# Side-chain changes in a minibinder against NosL

The surface of interest on the copper chaperone NosL from Campylobacterota comprises a hydrophobic N-terminal helix, loops that mix polar and sulfur-containing side chains, and an arginine-bearing helix near the C-terminus.

Target sequence: MRWIVVFLLSLILTGCSDKSGNSPIKSEGGKPVTFEIGKVFCPQCHMDLKSLKDSVELIEGKDVTLFDDIGCTVLWMKKKGIDPNSVKIWVFSRDTKHWIDAKKAFYSLTDATPMGYGFGAYENGKKGMISFDEMRMNMLRGLTLKDPRIRKKLLGY

Starting minibinder, 85 residues: GPEEEALKELILELLKDPNFRMRFARRLYKLLRAADAAERGEPVEDPSAFAFPYRNGMSPDEIQEFINFMRSAAEDPRIQAYLDQ

All structures and effects on binding are computed predictions, not measurements. Each mutant is compared with the template, the best design up to that point, and every change is in the binder. The starting design cannot be placed reliably on the target, so its contacts are unknown.

## The binder's helices and central loop

E4G+D84A shortens acidic side chains in helices 1 and 5. Compared with the template, it produces equivalent predicted binding, and the binder's position stays uncertain.

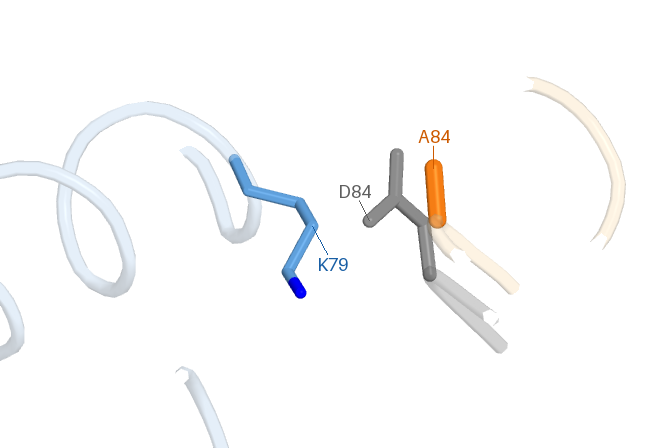
D84A with target K79, showing the old side chain in gray, the new one in orange and the target in blue. The close-ups each come from a single predicted structure, whose polar contacts are dashed; only those that persist from model to model count as bonds in the text.

L83N puts a polar amide in place of a helix 5 leucine. In the model, it seems to leave complex formation unaffected, and no dependable contacts emerge.

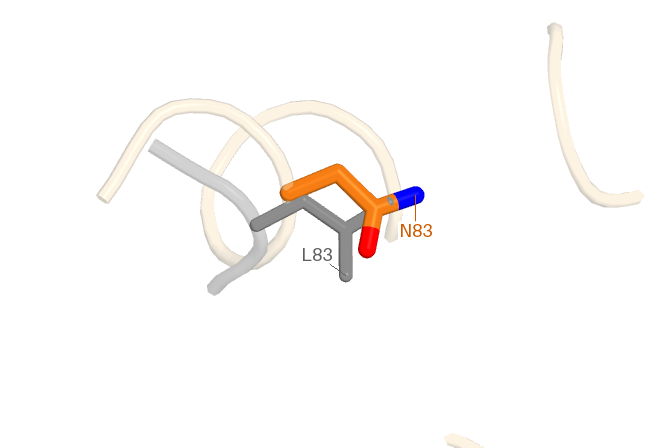
L83N, with no target residue near enough to draw.

E4D+R27L shortens an acid in helix 1 and removes a positive charge from helix 2. If these changes are made, the binder is expected to bind about equally well, still without a defined placement.

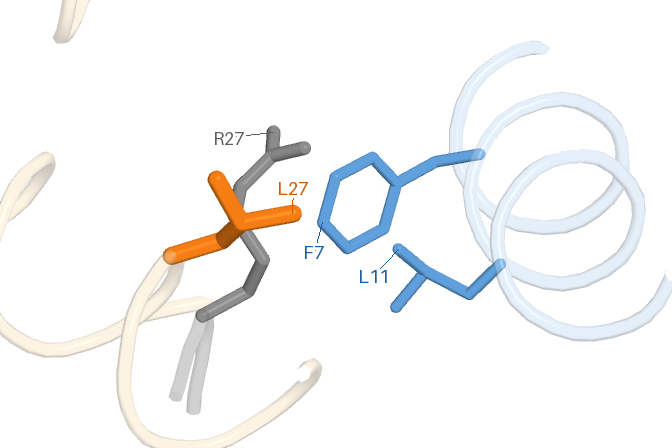
R27L with target F7 and L11.

Y29F removes a hydroxyl from helix 2. With it, the predicted hold on the target is essentially unchanged. Without a settled interface, this says little about the hydroxyl's value.

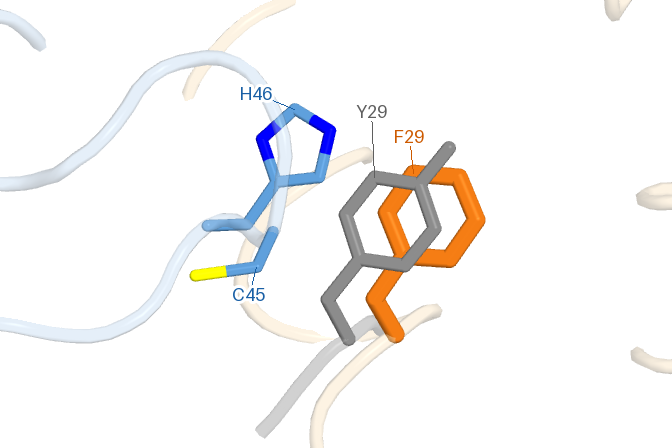
Y29F with target C45 and H46.

R33Y exchanges a helix 2 charge for an aromatic ring. Following this change, the binder is predicted to bind about as strongly as before, and its orientation remains unresolved.

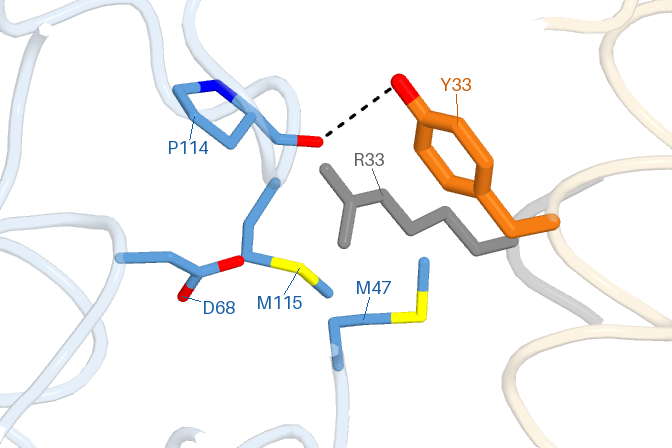
R33Y with target M47, D68, P114 and M115.

D46E lengthens an acid in the binder's central loop. Against the template, it produces equivalent computed binding, again with no trustworthy contacts.

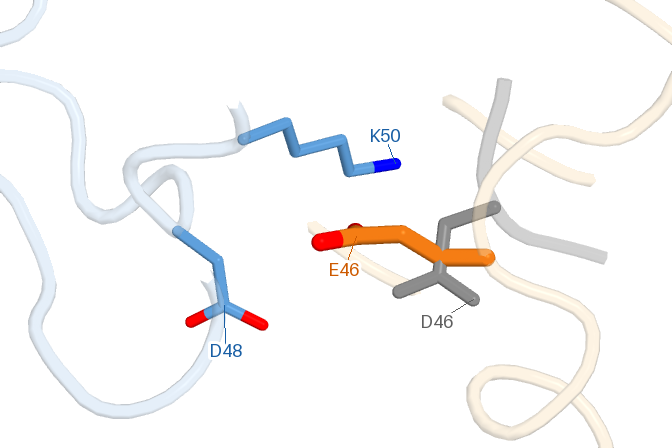
D46E with target D48 and K50.

Y29M+M70F removes a ring from helix 2 and adds one to helix 4. The pair seems to leave modelled complex formation unaffected and the geometry unsettled. The starting design remains the template.

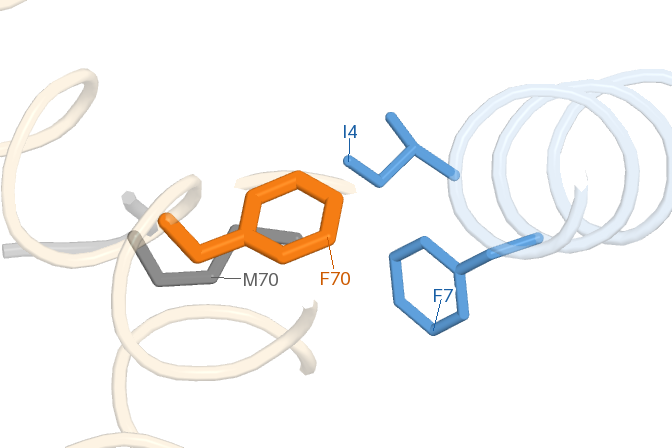
M70F with target I4 and F7.

## The target's H46 loop and N-terminal helix

A25K replaces a small helix 2 residue, whose contacts are unknown, with a long, positively charged one. If this change is made, the binder is predicted to bind far better. The complex now has a defined arrangement, in which K25 hydrogen-bonds to the backbone of target Q44 and rests against target H46. Lysine probably supplies reach and a hydrogen-bond donor that alanine lacks, anchoring helix 2 to this loop. The mutant becomes the template.

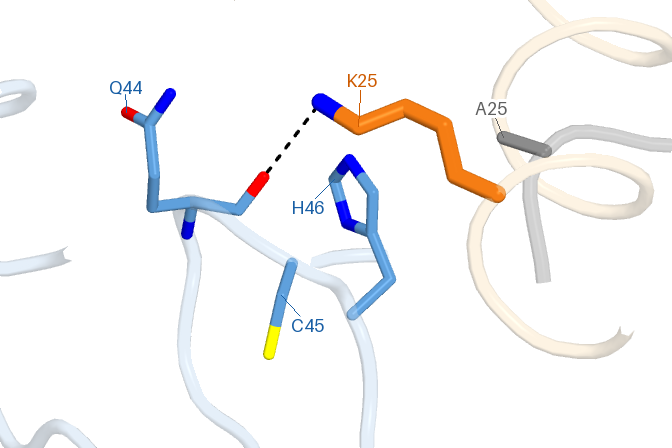
A25K with target Q44, C45 and H46.

F52Y+F66Y adds hydroxyls to two rings on the target's N-terminal helix, where F52 touches target W3, V6 and F7, and F66 touches target W3, I4 and F7. With this pair, the predicted hold loosens. Y52 hydrogen-bonds to the backbone of target W3 and F7, but neither ring still packs against W3. The new bonds may not repay the lost packing and the cost of burying polar groups, although neither change is tested alone.

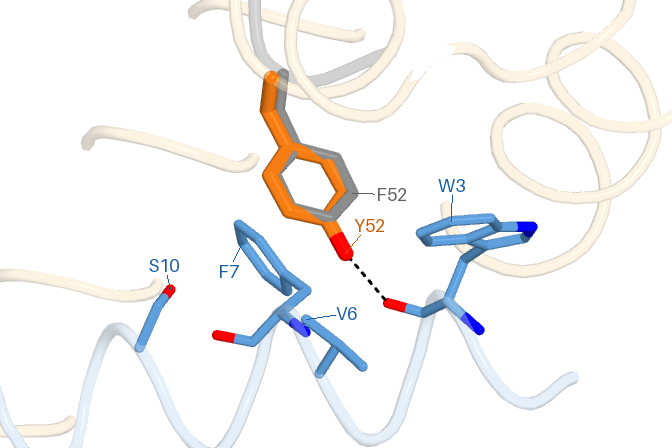
F52Y with target W3, V6, F7 and S10.

K30Y+F52I alters a lysine lying against target M47 and the ring covering target W3, V6 and F7. Following these changes, the binder is expected to bind far more weakly. It can no longer be positioned reliably. Tyrosine may fit the loop poorly, or isoleucine may cover too little of the helix; the two effects cannot be separated.

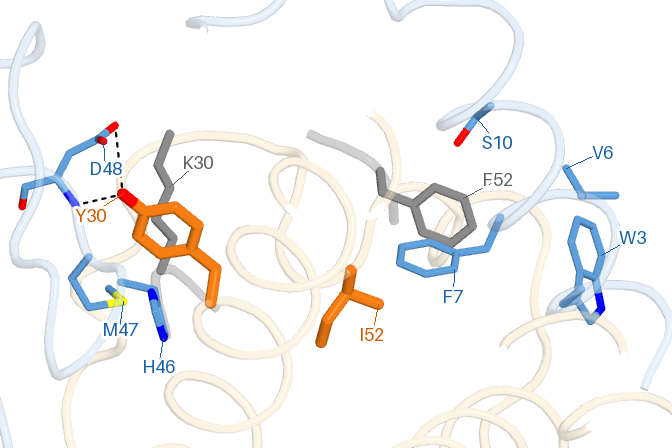
K30Y+F52I with target W3, V6, F7, S10, H46, M47 and D48.

L32I moves the branch point of a helix 2 side chain that only grazes target K146. Compared with the template, it produces looser predicted binding. I32 has no persistent target contact. So marginal a loss explains little, and isoleucine's lower helix propensity may contribute.

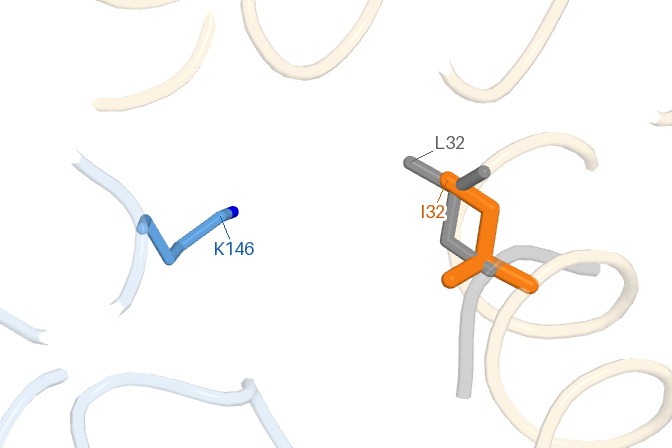
L32I with target K146.

I11Y enlarges a helix 1 residue that sits against target L8. Relative to the template, it seems to strongly disfavor complex formation in the model. Y11 reaches target I4 as well as L8, but binder F24 loses its own contact with L8. The larger ring plausibly disturbs the shared packing, so that the extra contact comes at a neighbor's expense.

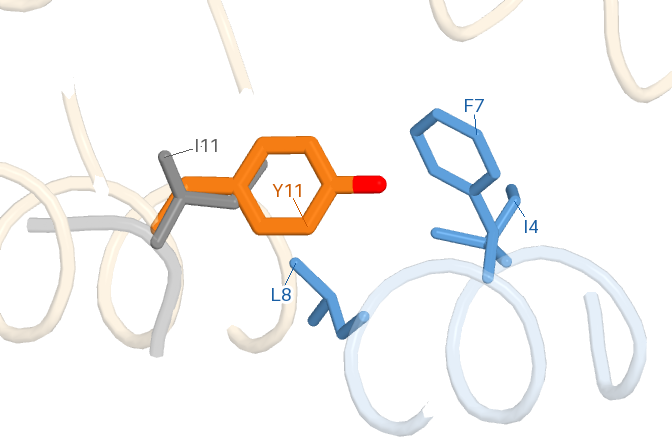
I11Y with target I4, F7 and L8.

## Binder helices 2 and 5

M22R+Y29V changes two helix 2 residues: M22 touches target D18 and H46, while Y29 lies across target C45, M47 and M115. If both are made, the binder is predicted to bind far worse. Its placement becomes uncertain. Valine is probably too short to span the sulfur-rich patch, and arginine may fit poorly despite the nearby acid, but either change could be responsible.

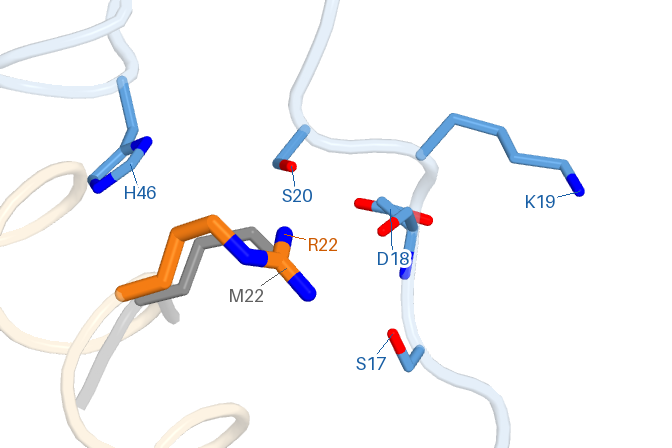
M22R, laid onto the template's pose, with target S17, D18, K19, S20 and H46.

Y82L replaces a helix 5 tyrosine that has no lasting contact with the target. With this change, the computed hold tightens. L82 has no such contact either, so the contacts do not explain the gain; leucine may stabilize the binder's own helix. The template now carries A25K+Y82L.

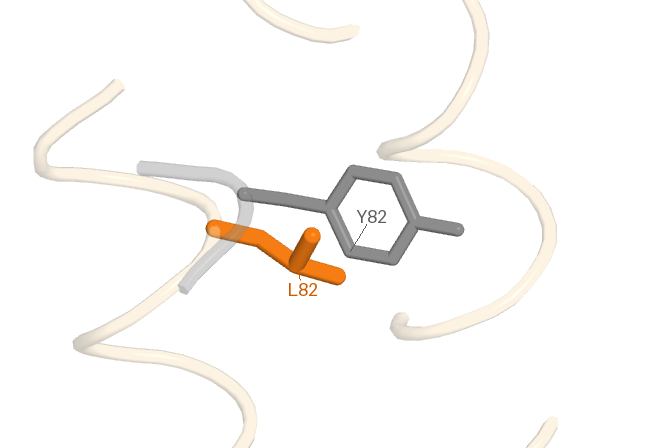
Y82L, with no target residue near enough to draw.

Y29R puts a charge in place of the ring on target C45, M47 and M115. Following it, the binder is predicted to bind far more weakly, and no dependable arrangement remains. This largely nonpolar patch probably suits a ring better than a charged group. The earlier neutral results with phenylalanine and methionine come from a template with no defined interface to lose.

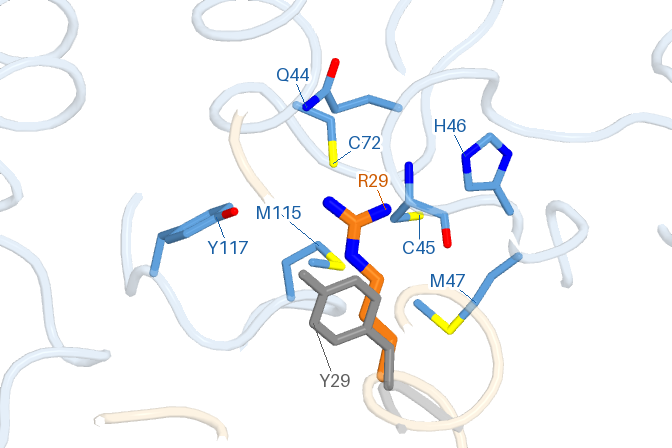
Y29R, laid onto the template's pose, with target Q44, C45, H46, M47, C72, M115 and Y117.

M22Y swaps the flexible side chain touching target D18 and H46 for an aromatic one. Compared with the template, it produces much looser modelled binding. Y22 keeps both partners and adds target K19. Elsewhere, binder E45 comes against target K50, while binder D46 loses both its salt bridge to K50 and its unfavorable proximity to target D48. The ring may shift the binder along the loop. A need for methionine's slim, uncharged shape would also fit the mutant containing M22R.

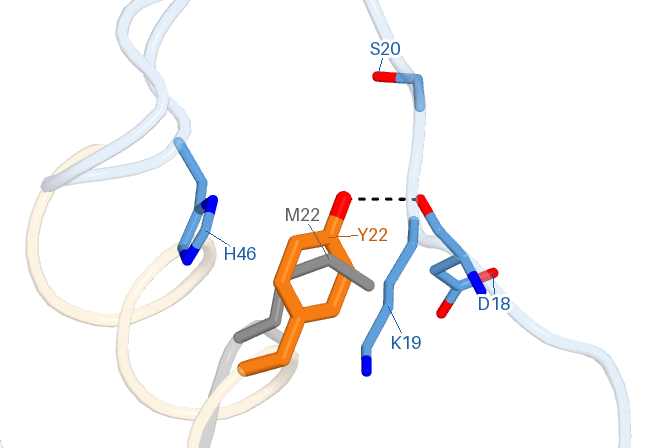
M22Y with target D18, K19, S20 and H46.

N19E+P77E introduces acids in helices 2 and 5, at positions with no consistent target contact. Relative to the template, the pair seems to favor complex formation in the prediction. E77 forms a salt bridge with target R149, whereas E19 finds no steady partner. The charge pair is a plausible cause, and removing proline may also help the helix, but neither change is isolated. Both are kept.

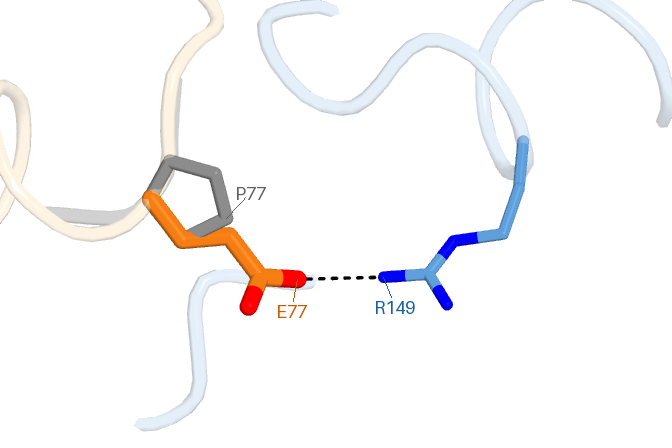
P77E with target R149.

## The whole interface

The best design is N19E+A25K+P77E+Y82L. It has a confidently modelled interface and is predicted to bind far better than the starting design.

Final sequence: GPEEEALKELILELLKDPEFRMRFKRRLYKLLRAADAAERGEPVEDPSAFAFPYRNGMSPDEIQEFINFMRSAAEDERIQALLDQ

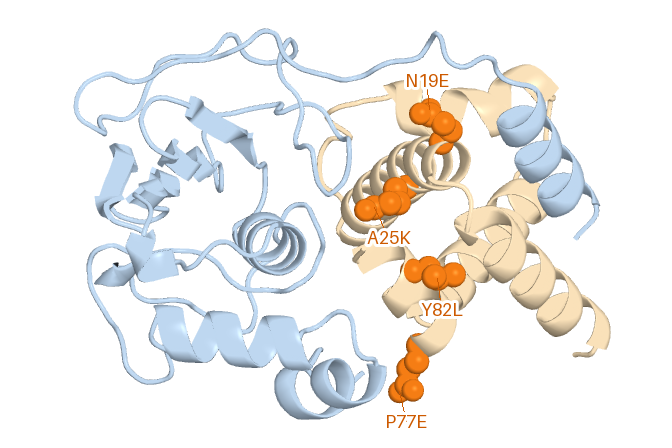
The final complex, with the target in pale blue, the binder in pale orange and side chains that differ from the start as orange spheres.

At the target's H46 loop, the predictions favor a long hydrogen-bond donor at binder position 25, where lysine gives the clearest single gain. Beside it they favor flexible methionine at 22 and tyrosine at 29, over target C45, M47 and M115.

Along the target's N-terminal helix, they favor closely fitted nonpolar side chains: binder I11, with room left for F24, and, on the evidence of paired changes, F52 and F66. Complementary charges join binder K30, D46, E75 and E77 to target D48, K50, R151 and R149, respectively, although the value of each bridge is untested. Away from direct contact, leucine is preferred to tyrosine at binder position 82.

The predictions argue against a bulky ring at binder position 11 or 22, a positive charge at 29, isoleucine at 32, and hydroxyls added to both 52 and 66. Overall, they favor new contacts that leave the existing packing and charge pairs intact.